# Interface review of a minibinder for pyridoxamine 5'-phosphate oxidase

The target is a pyridoxamine 5'-phosphate oxidase from Actinomycetes, or possibly one domain of it.

Target sequence: MTTPSALPAEVTGVLDRYFTAELSTHARDHTPVTVPVAPLWLPERGQILVTTGIGVPHKAFRARRDPRVALLYSNPVASGLDDPPAVLVQGNASVSEIVTWDDELARQFHKVWTAQPKGVGADPITKRLFWWYYMRLEIHIRPVRIRWWPGRDMTAAPHEEVLL

The site combines helix, strand and loop residues, with aromatic and aliphatic side chains alongside several basic ones. The binder is an 85-residue helical miniprotein.

Starting binder: HKSSAEVLEEHLREVVPILRELGIPEDSIRRVSEAIREADGNRVHAVLKDAFKAMGLDDEDAFEAAAIVINYLGGRYMAKVLASQ

The predicted pose of the binder on its target:
Amino acid sequence: MTTPSALPAEVTGVLDRYFTAELSTHARDHTPVTVPVAPLWLPERGQILVTTGIGVPHKAFRARRDPRVALLYSNPVASGLDDPPAVLVQGNASVSEIVTWDDELARQFHKVWTAQPKGVGADPITKRLFWWYYMRLEIHIRPVRIRWWPGRDMTAAPHEEVLL
Amino acid sequence: HKSSAEVLEEHLREVVPILRELGIPEDSIRRVSEAIREADGNRVHAVLKDAFKAMGLDDEDAFEAAAIVINYLGGRYMAKVLASQ
């Protein structure tokens, strides 16, 4: 059993606190497609969750066809971290069927909505009115390799951890 | 001044011709209406996706078409609920 605490605190801090990351997936012709996403670090699983609404499914379709993906954590805005490293995650994705509500989705909504003055709640009435919004595909990313640059000094060789 | 049940039934009456115009079979329209009444979004999507596949769309195109219909119908329902206040 691989322990989740093998990563330095400065790296797990980025995984936990950043509100956005850049997700790279492969198109059918194997060219890269990069889009912004809202990542959620799941330390108990050693995985990163990304979700997408069913109306914007193509990033999930791409990750399902070719599970090799990357996440770049490049934007520390609103993270509350002091001089965090740049972090690059390379990993393998698994894509769920449509999820209408589960504990992980609830955790992602909580993170996103605590960063905003108002948000759609998870109460039964709101879920009944907005059920179409809660219909999402979950992309679970298992890191295979993580690289990081302390102080975001990209001129230096990164630190690296290979996971399995 | 309408009850929530009245608003839902008006919505469902409007859903039928929309789906019919898209070519959705009557049995599928009935099943979609039942699923909407139960707020069972996964069944709405599954029924619509199967109908679009039967019309010739591949799996991914059918998935997306069903999702577009769901987003459209959801928006109409929300507008109807807000207008009923």
């Amino acid at each position: 059993m691989t322990t989740p605490s093998a990563l330095p605190a400065e790296v797990t801090g980025v995984l936990d606190r950043y509100f956005t990351a850049e997700l790279s997936t492969h198109a059918r012709d194997h060219t890269p497609v990069t889009v912004p996403v809202a990542p959620l670090w799941l330390p108990e699983r050693g995985q990163i969750l990304v979700t997408t609404g069913i109306g914007v499914p193509h990033k999930a379709f791409r990750a399902r066809r070719d599970p090799r993906v990357a996440l770049l954590y490049s934007n520390p805005v609103a993270s509350g971290l002091d001089d965090p490293p740049a972090v690059l995650v390379q990993g393998n994705a698994s894509v769920s069927e449509i999820v209408t509500w589960d504990d992980e989705l609830a955790r992602q909504f909580h993170k996103v909505w605590t960063a905003q003055p108002k948000g759609v709640g998870a109460d039964p009435i709101t879920k009944r009115l907005f059920w179409w919004y809660y219909m999402r595909l979950e992309i679970h990313i298992r890191p295979v390799r993580i690289r990081w640059w302390p102080g975001r000094d990209m001129t230096a060789a990164p630190h690296e951890e290979v996971l399995l | 001044h309408k009850s929530s049940a009245e608003v839902l039934e008006e919505h469902l009456r409007e859903v039928v011709p929309i789906l019919r115009e898209l070519g959705i079979p009557e049995d599928s329209i009935r099943r979609v209406s039942e699923a909407i009444r139960e707020a069972d979004g996964n069944r709405v999507h599954a029924v619509l996706k199967d109908a679009f596949k039967a019309m010739g769309l591949d799996d991914e195109d059918a998935f997306e078409a069903a999702a577009i219909v769901i987003n459209y119908l959801g928006g109409r329902y929300m507008a109807k609920v807000l207008a009923s206040q």

All structures and binding effects described here are computed predictions, and none is an experimental finding. Each round makes one or two substitutions in the reference, meaning the best design up to that point.

## Helix 3 and its neighbors

Round 1 makes Glu38Val and His45Asp in the starting binder. What the pair produces is much weaker predicted binding. Binder His45, in helix 3, rests against target Ile98, whereas aspartate only grazes Ile98 and Met135. Binder position 38, in helix 2, goes from no stable contact to a faint one with target Arg128. A carboxylate beside hydrophobic side chains is a plausible cost, although the two substitutions are not separated. The starting design remains the reference.

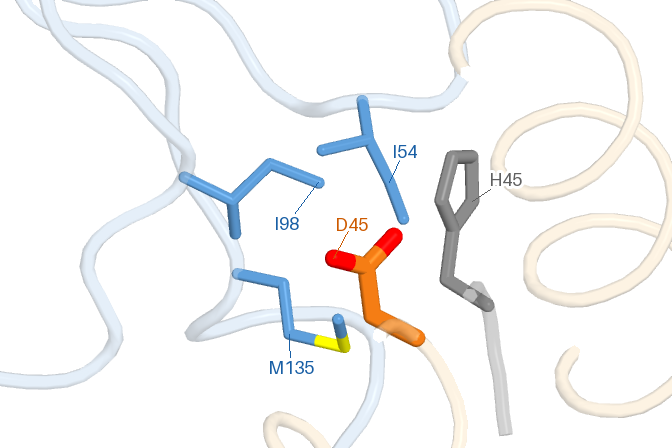
Binder His45Asp near target Ile54, Ile98 and Met135, with the old side chain gray, the new one orange and target residues blue. These views use one predicted model apiece and draw its polar contacts as dashes; a bond that most other predictions lack is treated as absent in the text.

Round 2 combines Asn42Leu and Met55Gln, both in helix 3. Predicted binding strength is higher than for the reference. Binder Asn42 only brushes target Ile98, Thr100 and Met135, while leucine settles against Ile98. Neither residue at binder position 55 keeps a target contact. Elsewhere, the backbones of binder Ile36 and Arg37 gain hydrogen bonds to target Arg128, and binder Val44 meets target Trp131. A better hydrophobic match at 42 may contribute, but the gain belongs to the pair. Both substitutions are carried forward.

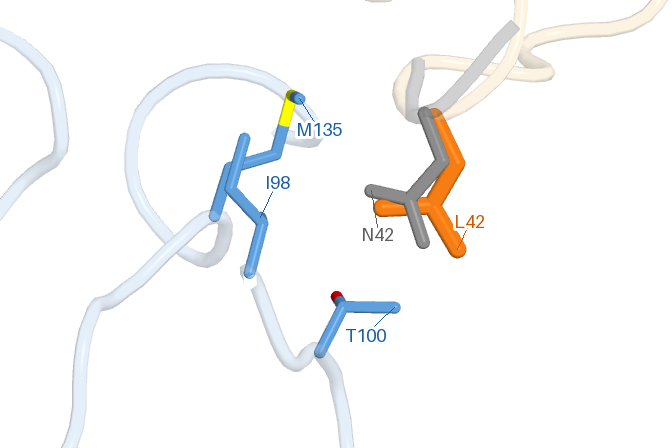
Binder Asn42Leu beside target Ile98, Thr100 and Met135.

Round 3 introduces Gly41Trp in helix 3 and Phe63Ser in helix 4. Computationally, this binder compares very unfavorably with the reference. Binder Phe63 sits among target Ile54, Pro57, Phe61, Ile98 and Leu137, and serine retains only glancing contact with Phe61 and Ile98. The new tryptophan lies against target Trp131 and Met135, but the backbone hydrogen bonds to target Arg128 disappear. An emptied hydrophobic pocket, crowding at position 41, or both could be responsible.

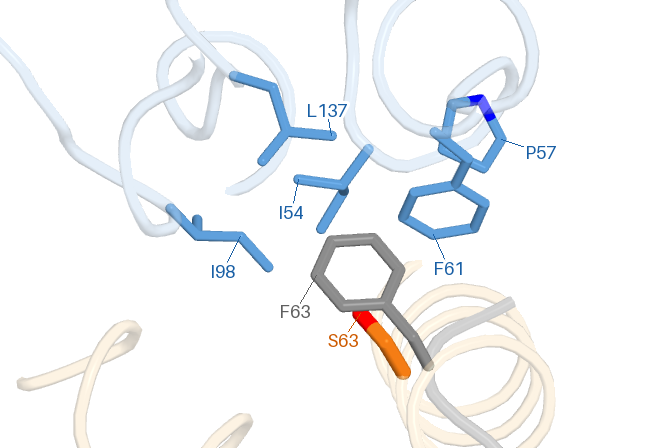
Binder Phe63Ser among target Ile54, Pro57, Phe61, Ile98 and Leu137.

Round 4 makes Val44Phe in helix 3. What it produces in the model is weaker binding. Both side chains contact target Trp131. With the larger ring, the binder loses its backbone hydrogen bonds to target Arg128, and target Trp132 trades contact with binder Ile70 for Asn71 and Met78. The extra bulk appears to disturb the surrounding fit.

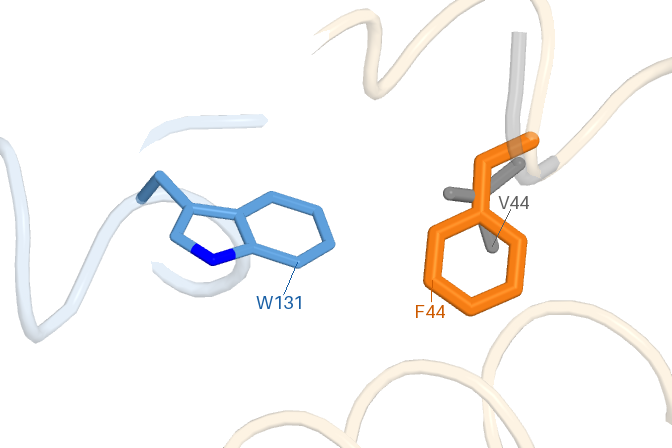
Binder Val44Phe next to target Trp131.

Round 5 pairs Leu8Glu in helix 1 with Ala39Lys in the loop before helix 3. Predicted binding strength seems level with the reference. Binder position 8 exchanges packing against target Arg128 for a slight touch on Trp132. Binder Ala39 skims target Lys127, Arg128 and Trp131, whereas lysine lies against Trp132. The binder shifts, losing its backbone hydrogen bonds to target Arg128 and gaining a hydrogen bond from its His11 to target Tyr133. Gains and losses may cancel, and neither substitution is kept.

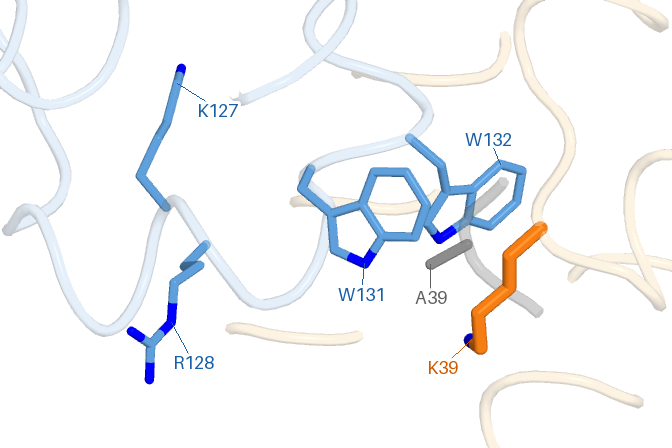
Binder Ala39Lys with target Lys127, Arg128, Trp131 and Trp132.

## Around the target's arginines

Round 6 makes Val44Met and Glu60Met. The computed binding compares very poorly with that of the reference. Binder Glu60, in helix 4, forms salt bridges with target Arg28 and Arg65 and leans on Phe61. Methionine keeps only the Phe61 contact. Binder Met44 still reaches target Trp131, but the backbone hydrogen bonds to target Arg128 are lost, as with phenylalanine. Missing charge pairs and added bulk may both contribute.

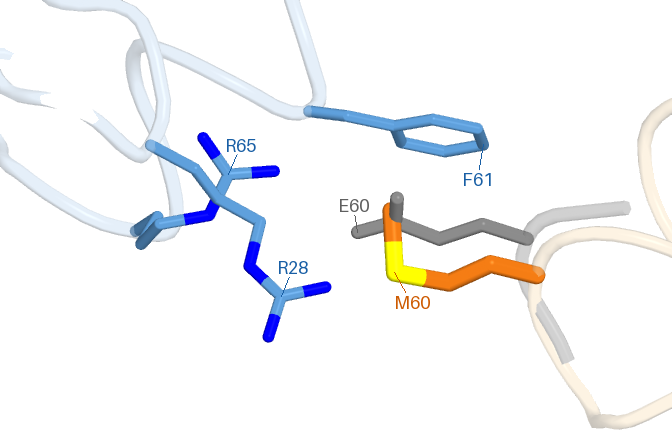
Binder Glu60Met facing target Arg28, Phe61 and Arg65.

Round 7 combines Arg37Lys in helix 2 with Val44Lys. The predicted result is much weaker binding. Binder positions 36 and 37 lose their backbone hydrogen bonds to target Arg128, leaving Lys37 without a lasting contact, while binder Lys44 stays against target Trp131. All three larger replacements for Val44 occur in poorer designs, which suggests limited room, though only phenylalanine is tested alone.

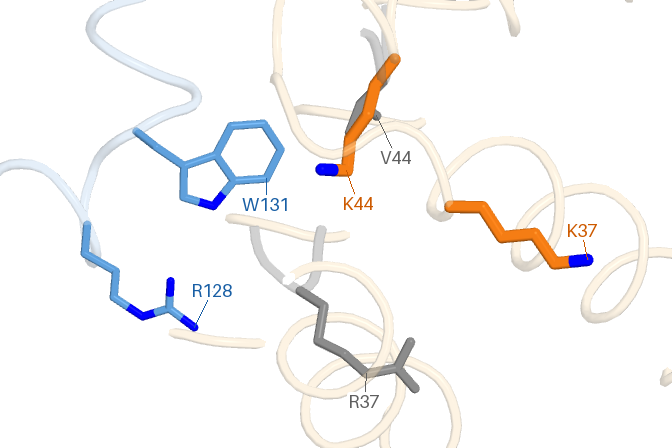
Binder Val44Lys and Arg37Lys with target Arg128 and Trp131.

Round 8 makes Val81Tyr near the end of helix 4. Modelled binding strength is about equal to that of the reference. Tyrosine contacts target Leu129 just as valine does. Binder Ser4 gains a hydrogen bond to target Arg128 while those from binder Ile36 and Arg37 vanish, so losing these backbone bonds does not always carry a net penalty. Valine is retained.

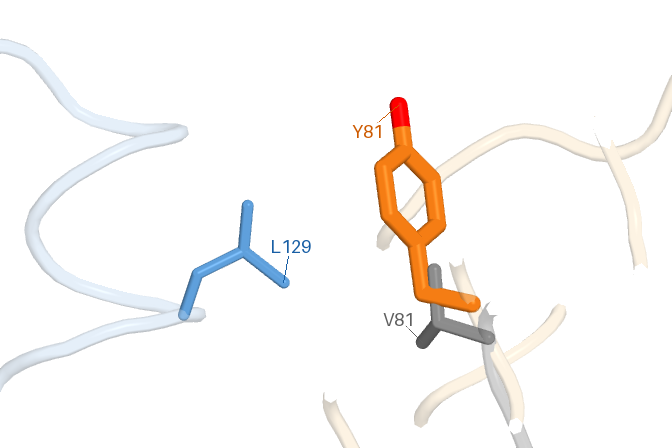
Binder Val81Tyr beside target Leu129.

Round 9 makes Glu60Arg. Computationally, this variant binds less favorably than the reference. Contact with target Phe61 survives, but a positive side chain now sits close to target Arg28 and Arg65, where glutamate forms salt bridges. Binder Glu64 also loses its contact with target Pro57 and its hydrogen bond to target His58. Replacing attraction with repulsion is the likely cause.

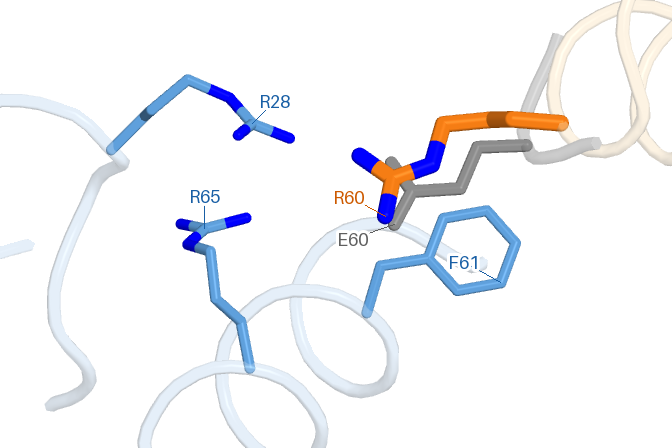
Binder Glu60Arg near target Arg28, Phe61 and Arg65.

## Helix 4 along target Ile54

Round 10 pairs Phe63Trp with Glu64Gln. What they produce is essentially unaltered predicted binding. Tryptophan engages the same pocket residues as phenylalanine. Glutamine preserves the hydrogen bond to target His58, while its packing moves from target Pro57 and His58 to Phe61. Binder Glu60 loses its salt bridge to target Arg65. A larger aromatic and a neutral hydrogen-bonding group seem tolerable together, but the reference does not change.

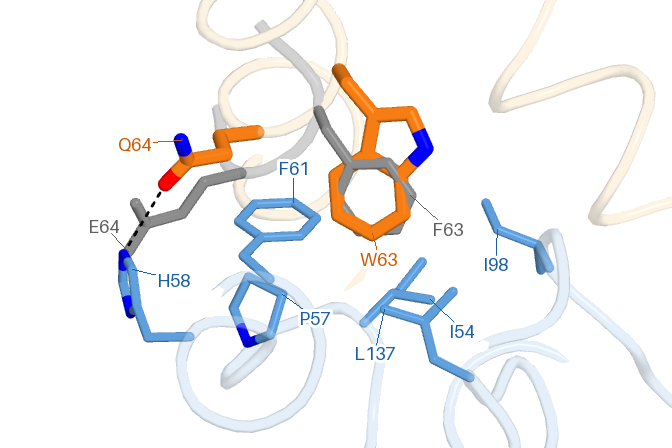
Binder Phe63Trp and Glu64Gln among target Ile54, Pro57, His58, Phe61, Ile98 and Leu137.

Round 11 makes Ala67Gln. Predicted binding strength is far lower than for the reference. The alanine methyl group sits against target Ile54. Glutamine keeps that contact and extends to target Gly55, but binder Glu64 parts from target Pro57, and binder Tyr77 from target Leu129. A longer, polar side chain probably keeps helix 4 from seating closely here.

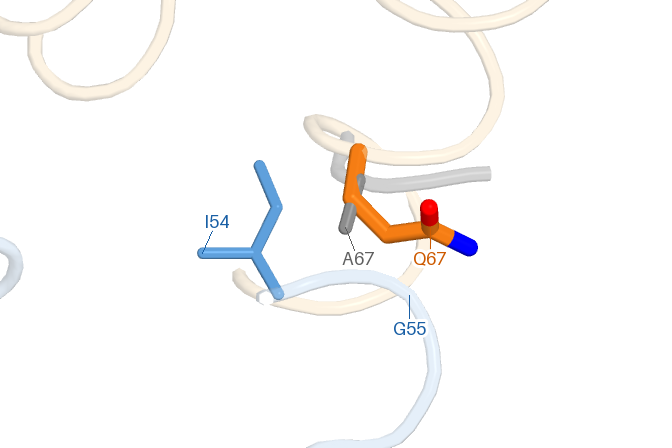
Binder Ala67Gln against target Ile54 and Gly55.

Round 12 makes Phe63Thr. In the calculation, this binder compares very unfavorably with the reference. Threonine holds on to target Phe61 but gives up packing with target Ile54, Pro57, Ile98 and Leu137. As a single substitution, it supports the inference from round 3 that a small polar residue cannot fill this hydrophobic pocket.

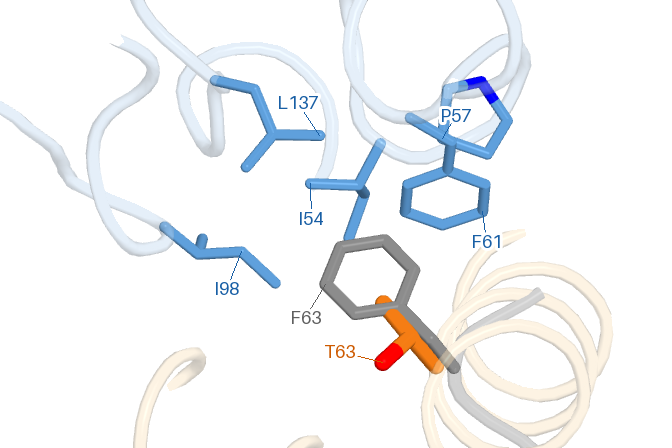
Binder Phe63Thr with target Ile54, Pro57, Phe61, Ile98 and Leu137.

Round 13 makes Asn71Tyr. What it produces is tighter predicted binding. Binder Asn71 scarcely reaches target Gly55 and Trp132. Tyrosine lies against both and against target Ile54, and it hydrogen-bonds to the backbone of Ile54 and Gly55. Binder Ile70 also gains contact with target Ile54, and binder Leu42 with target Thr100. The ring seems to span a gap, supplying nonpolar surface while delivering a hydroxyl to the target's main chain. Asn71Tyr joins Asn42Leu and Met55Gln in the new reference.

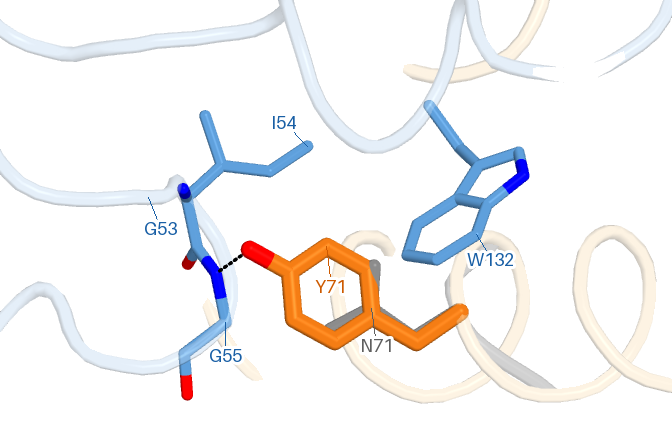
Binder Asn71Tyr near target Gly53, Ile54, Gly55 and Trp132.

## Helices 3 and 4 across the hydrophobic surface

Round 14 combines the reversion Leu42Asn with Met78Tyr in helix 4. Binding strength is expected to be lower than for the reference. Binder Asn42 still contacts target Ile98 but no longer packs against Thr100. At binder position 78, contact moves from target Phe130 and Trp132 to Leu129 and Phe130. The result agrees with a preference for leucine at 42, although a second substitution again prevents firm attribution.

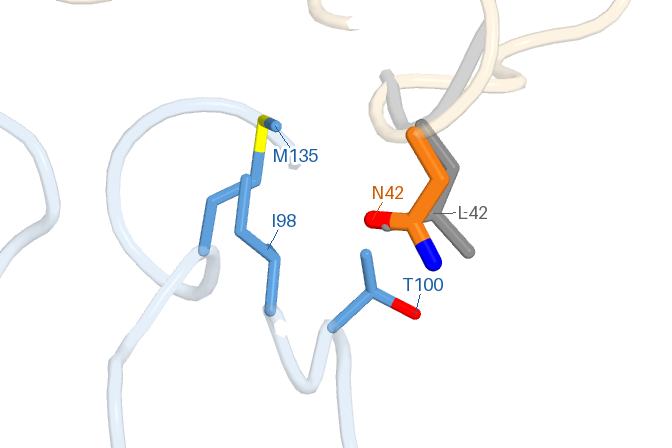
Binder Leu42Asn beside target Ile98, Thr100 and Met135.

Round 15 makes Gly74His in helix 4. Computationally, it binds less well than the reference. Glycine has only marginal contact with target Trp132. Histidine lies against target Leu129, Trp131 and Trp132, with hydrogen bonds to Trp132 and the Leu129 backbone. However, binder Ile70 loses its packing with target Ile54, Trp132 and Met135. The new interactions apparently fail to repay the hydrophobic contact lost one helical turn away.

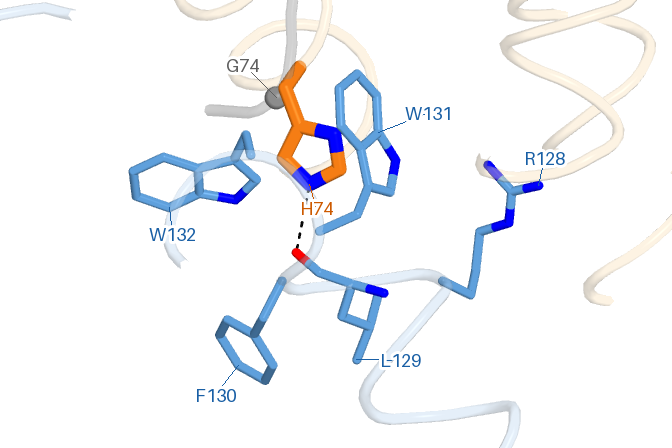
Binder Gly74His alongside target Arg128, Leu129, Phe130, Trp131 and Trp132.

Round 16 makes His45Leu. The modelled effect is much weaker binding. Leucine keeps histidine's contact with target Ile98 and adds Met135. Meanwhile, binder Ile70 loses target Met135, binder Glu64 loses target Pro57, and binder Tyr71 loses its hydrogen bond to target Ile54. Together with the aspartate in round 1, this suggests that histidine's particular shape or polarity matters, though the contacts do not fully explain so large a drop.

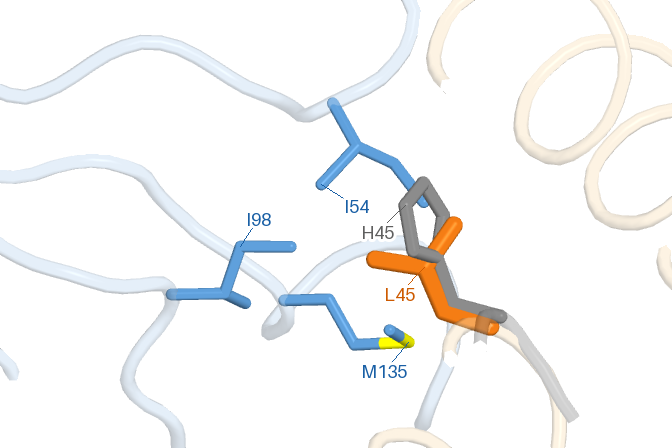
Binder His45Leu near target Ile54, Ile98 and Met135.

Round 17 makes Gly41Val. Predicted binding strength falls below that of the reference. Valine presses against target Trp131 and Met135, which glycine only grazes. Target Arg128 loses both its contact with binder Leu8 and its hydrogen bonds to the binder backbone. Those bonds also disappear in the Trp41 design of round 3, so a bulky side chain here may push neighboring parts of the binder away.

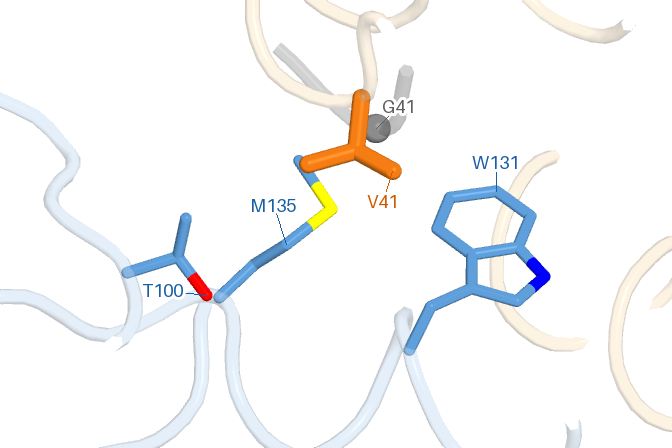
Binder Gly41Val with target Thr100, Trp131 and Met135.

Round 18 pairs Glu60Leu with Phe63His. The computed binding compares unfavorably with that of the reference. Leucine contacts target Pro57, His58 and Phe61 but cannot form glutamate's salt bridges. Histidine keeps most of the pocket contacts, exchanging packing against target Ile54 for a hydrogen bond to its backbone. Binder Glu64 loses its hydrogen bond to target His58. Either the missing charge or the more polar ring could account for the decline, and neither substitution is kept.

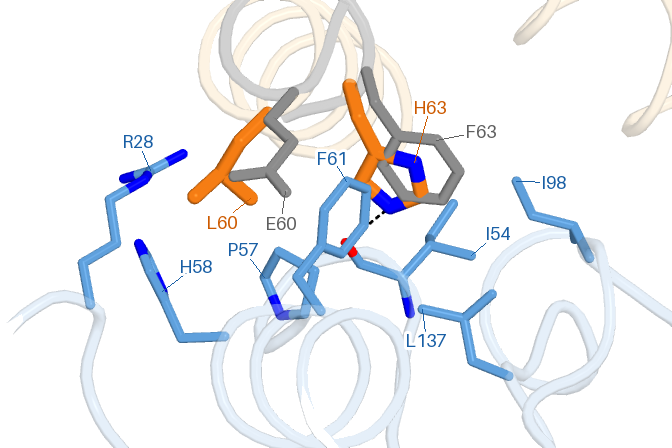
Binder Phe63His and Glu60Leu among target Arg28, Ile54, Pro57, His58, Phe61, Ile98 and Leu137.

## The interface as a whole

The best design is the one from round 13, carrying Asn42Leu, Met55Gln and Asn71Tyr. It is predicted to bind far better than the starting design, and its interface is modelled with confidence.

Final binder: HKSSAEVLEEHLREVVPILRELGIPEDSIRRVSEAIREADGLRVHAVLKDAFKAQGLDDEDAFEAAAIVIYYLGGRYMAKVLASQ

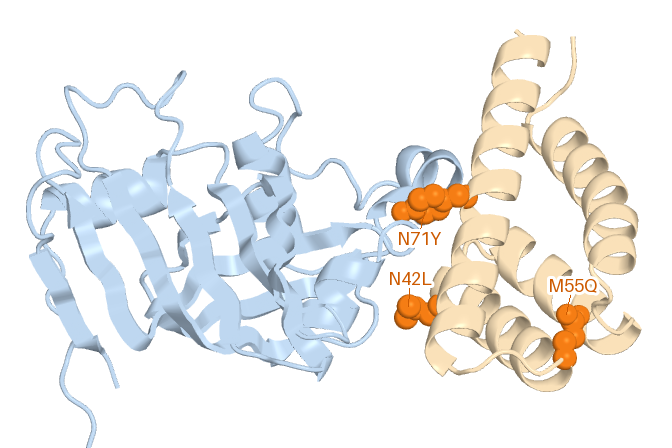
The final complex, with the target pale blue, the binder pale orange and the side chains that differ from the start as orange spheres.

The predictions favor an interface carried by binder helix 4. Position 63 suits a large aromatic in the pocket formed by target Ile54, Pro57, Phe61, Ile98 and Leu137. Position 60 suits glutamate opposite target Arg28 and Arg65, and position 71 suits tyrosine, which reaches both target Trp132 and the backbone of Ile54 and Gly55. Binder Ile70 adds hydrophobic contact, and either glutamate or glutamine at 64 can hydrogen-bond to target His58. On helix 3, the favored residues are histidine at 45 and probably leucine at 42, whose benefit is never separated from that of Gln55.

The predictions also favor keeping binder Gly41, Val44, Ala67 and Gly74 small, since larger residues there keep or add local contacts while others are lost. Positions 8, 39 and 81 appear more forgiving. The changes to avoid, on this evidence, are a small polar residue at 63, loss or reversal of the charge at 60, aspartate or leucine at 45, and added bulk where the binder's helices already lie close to the target.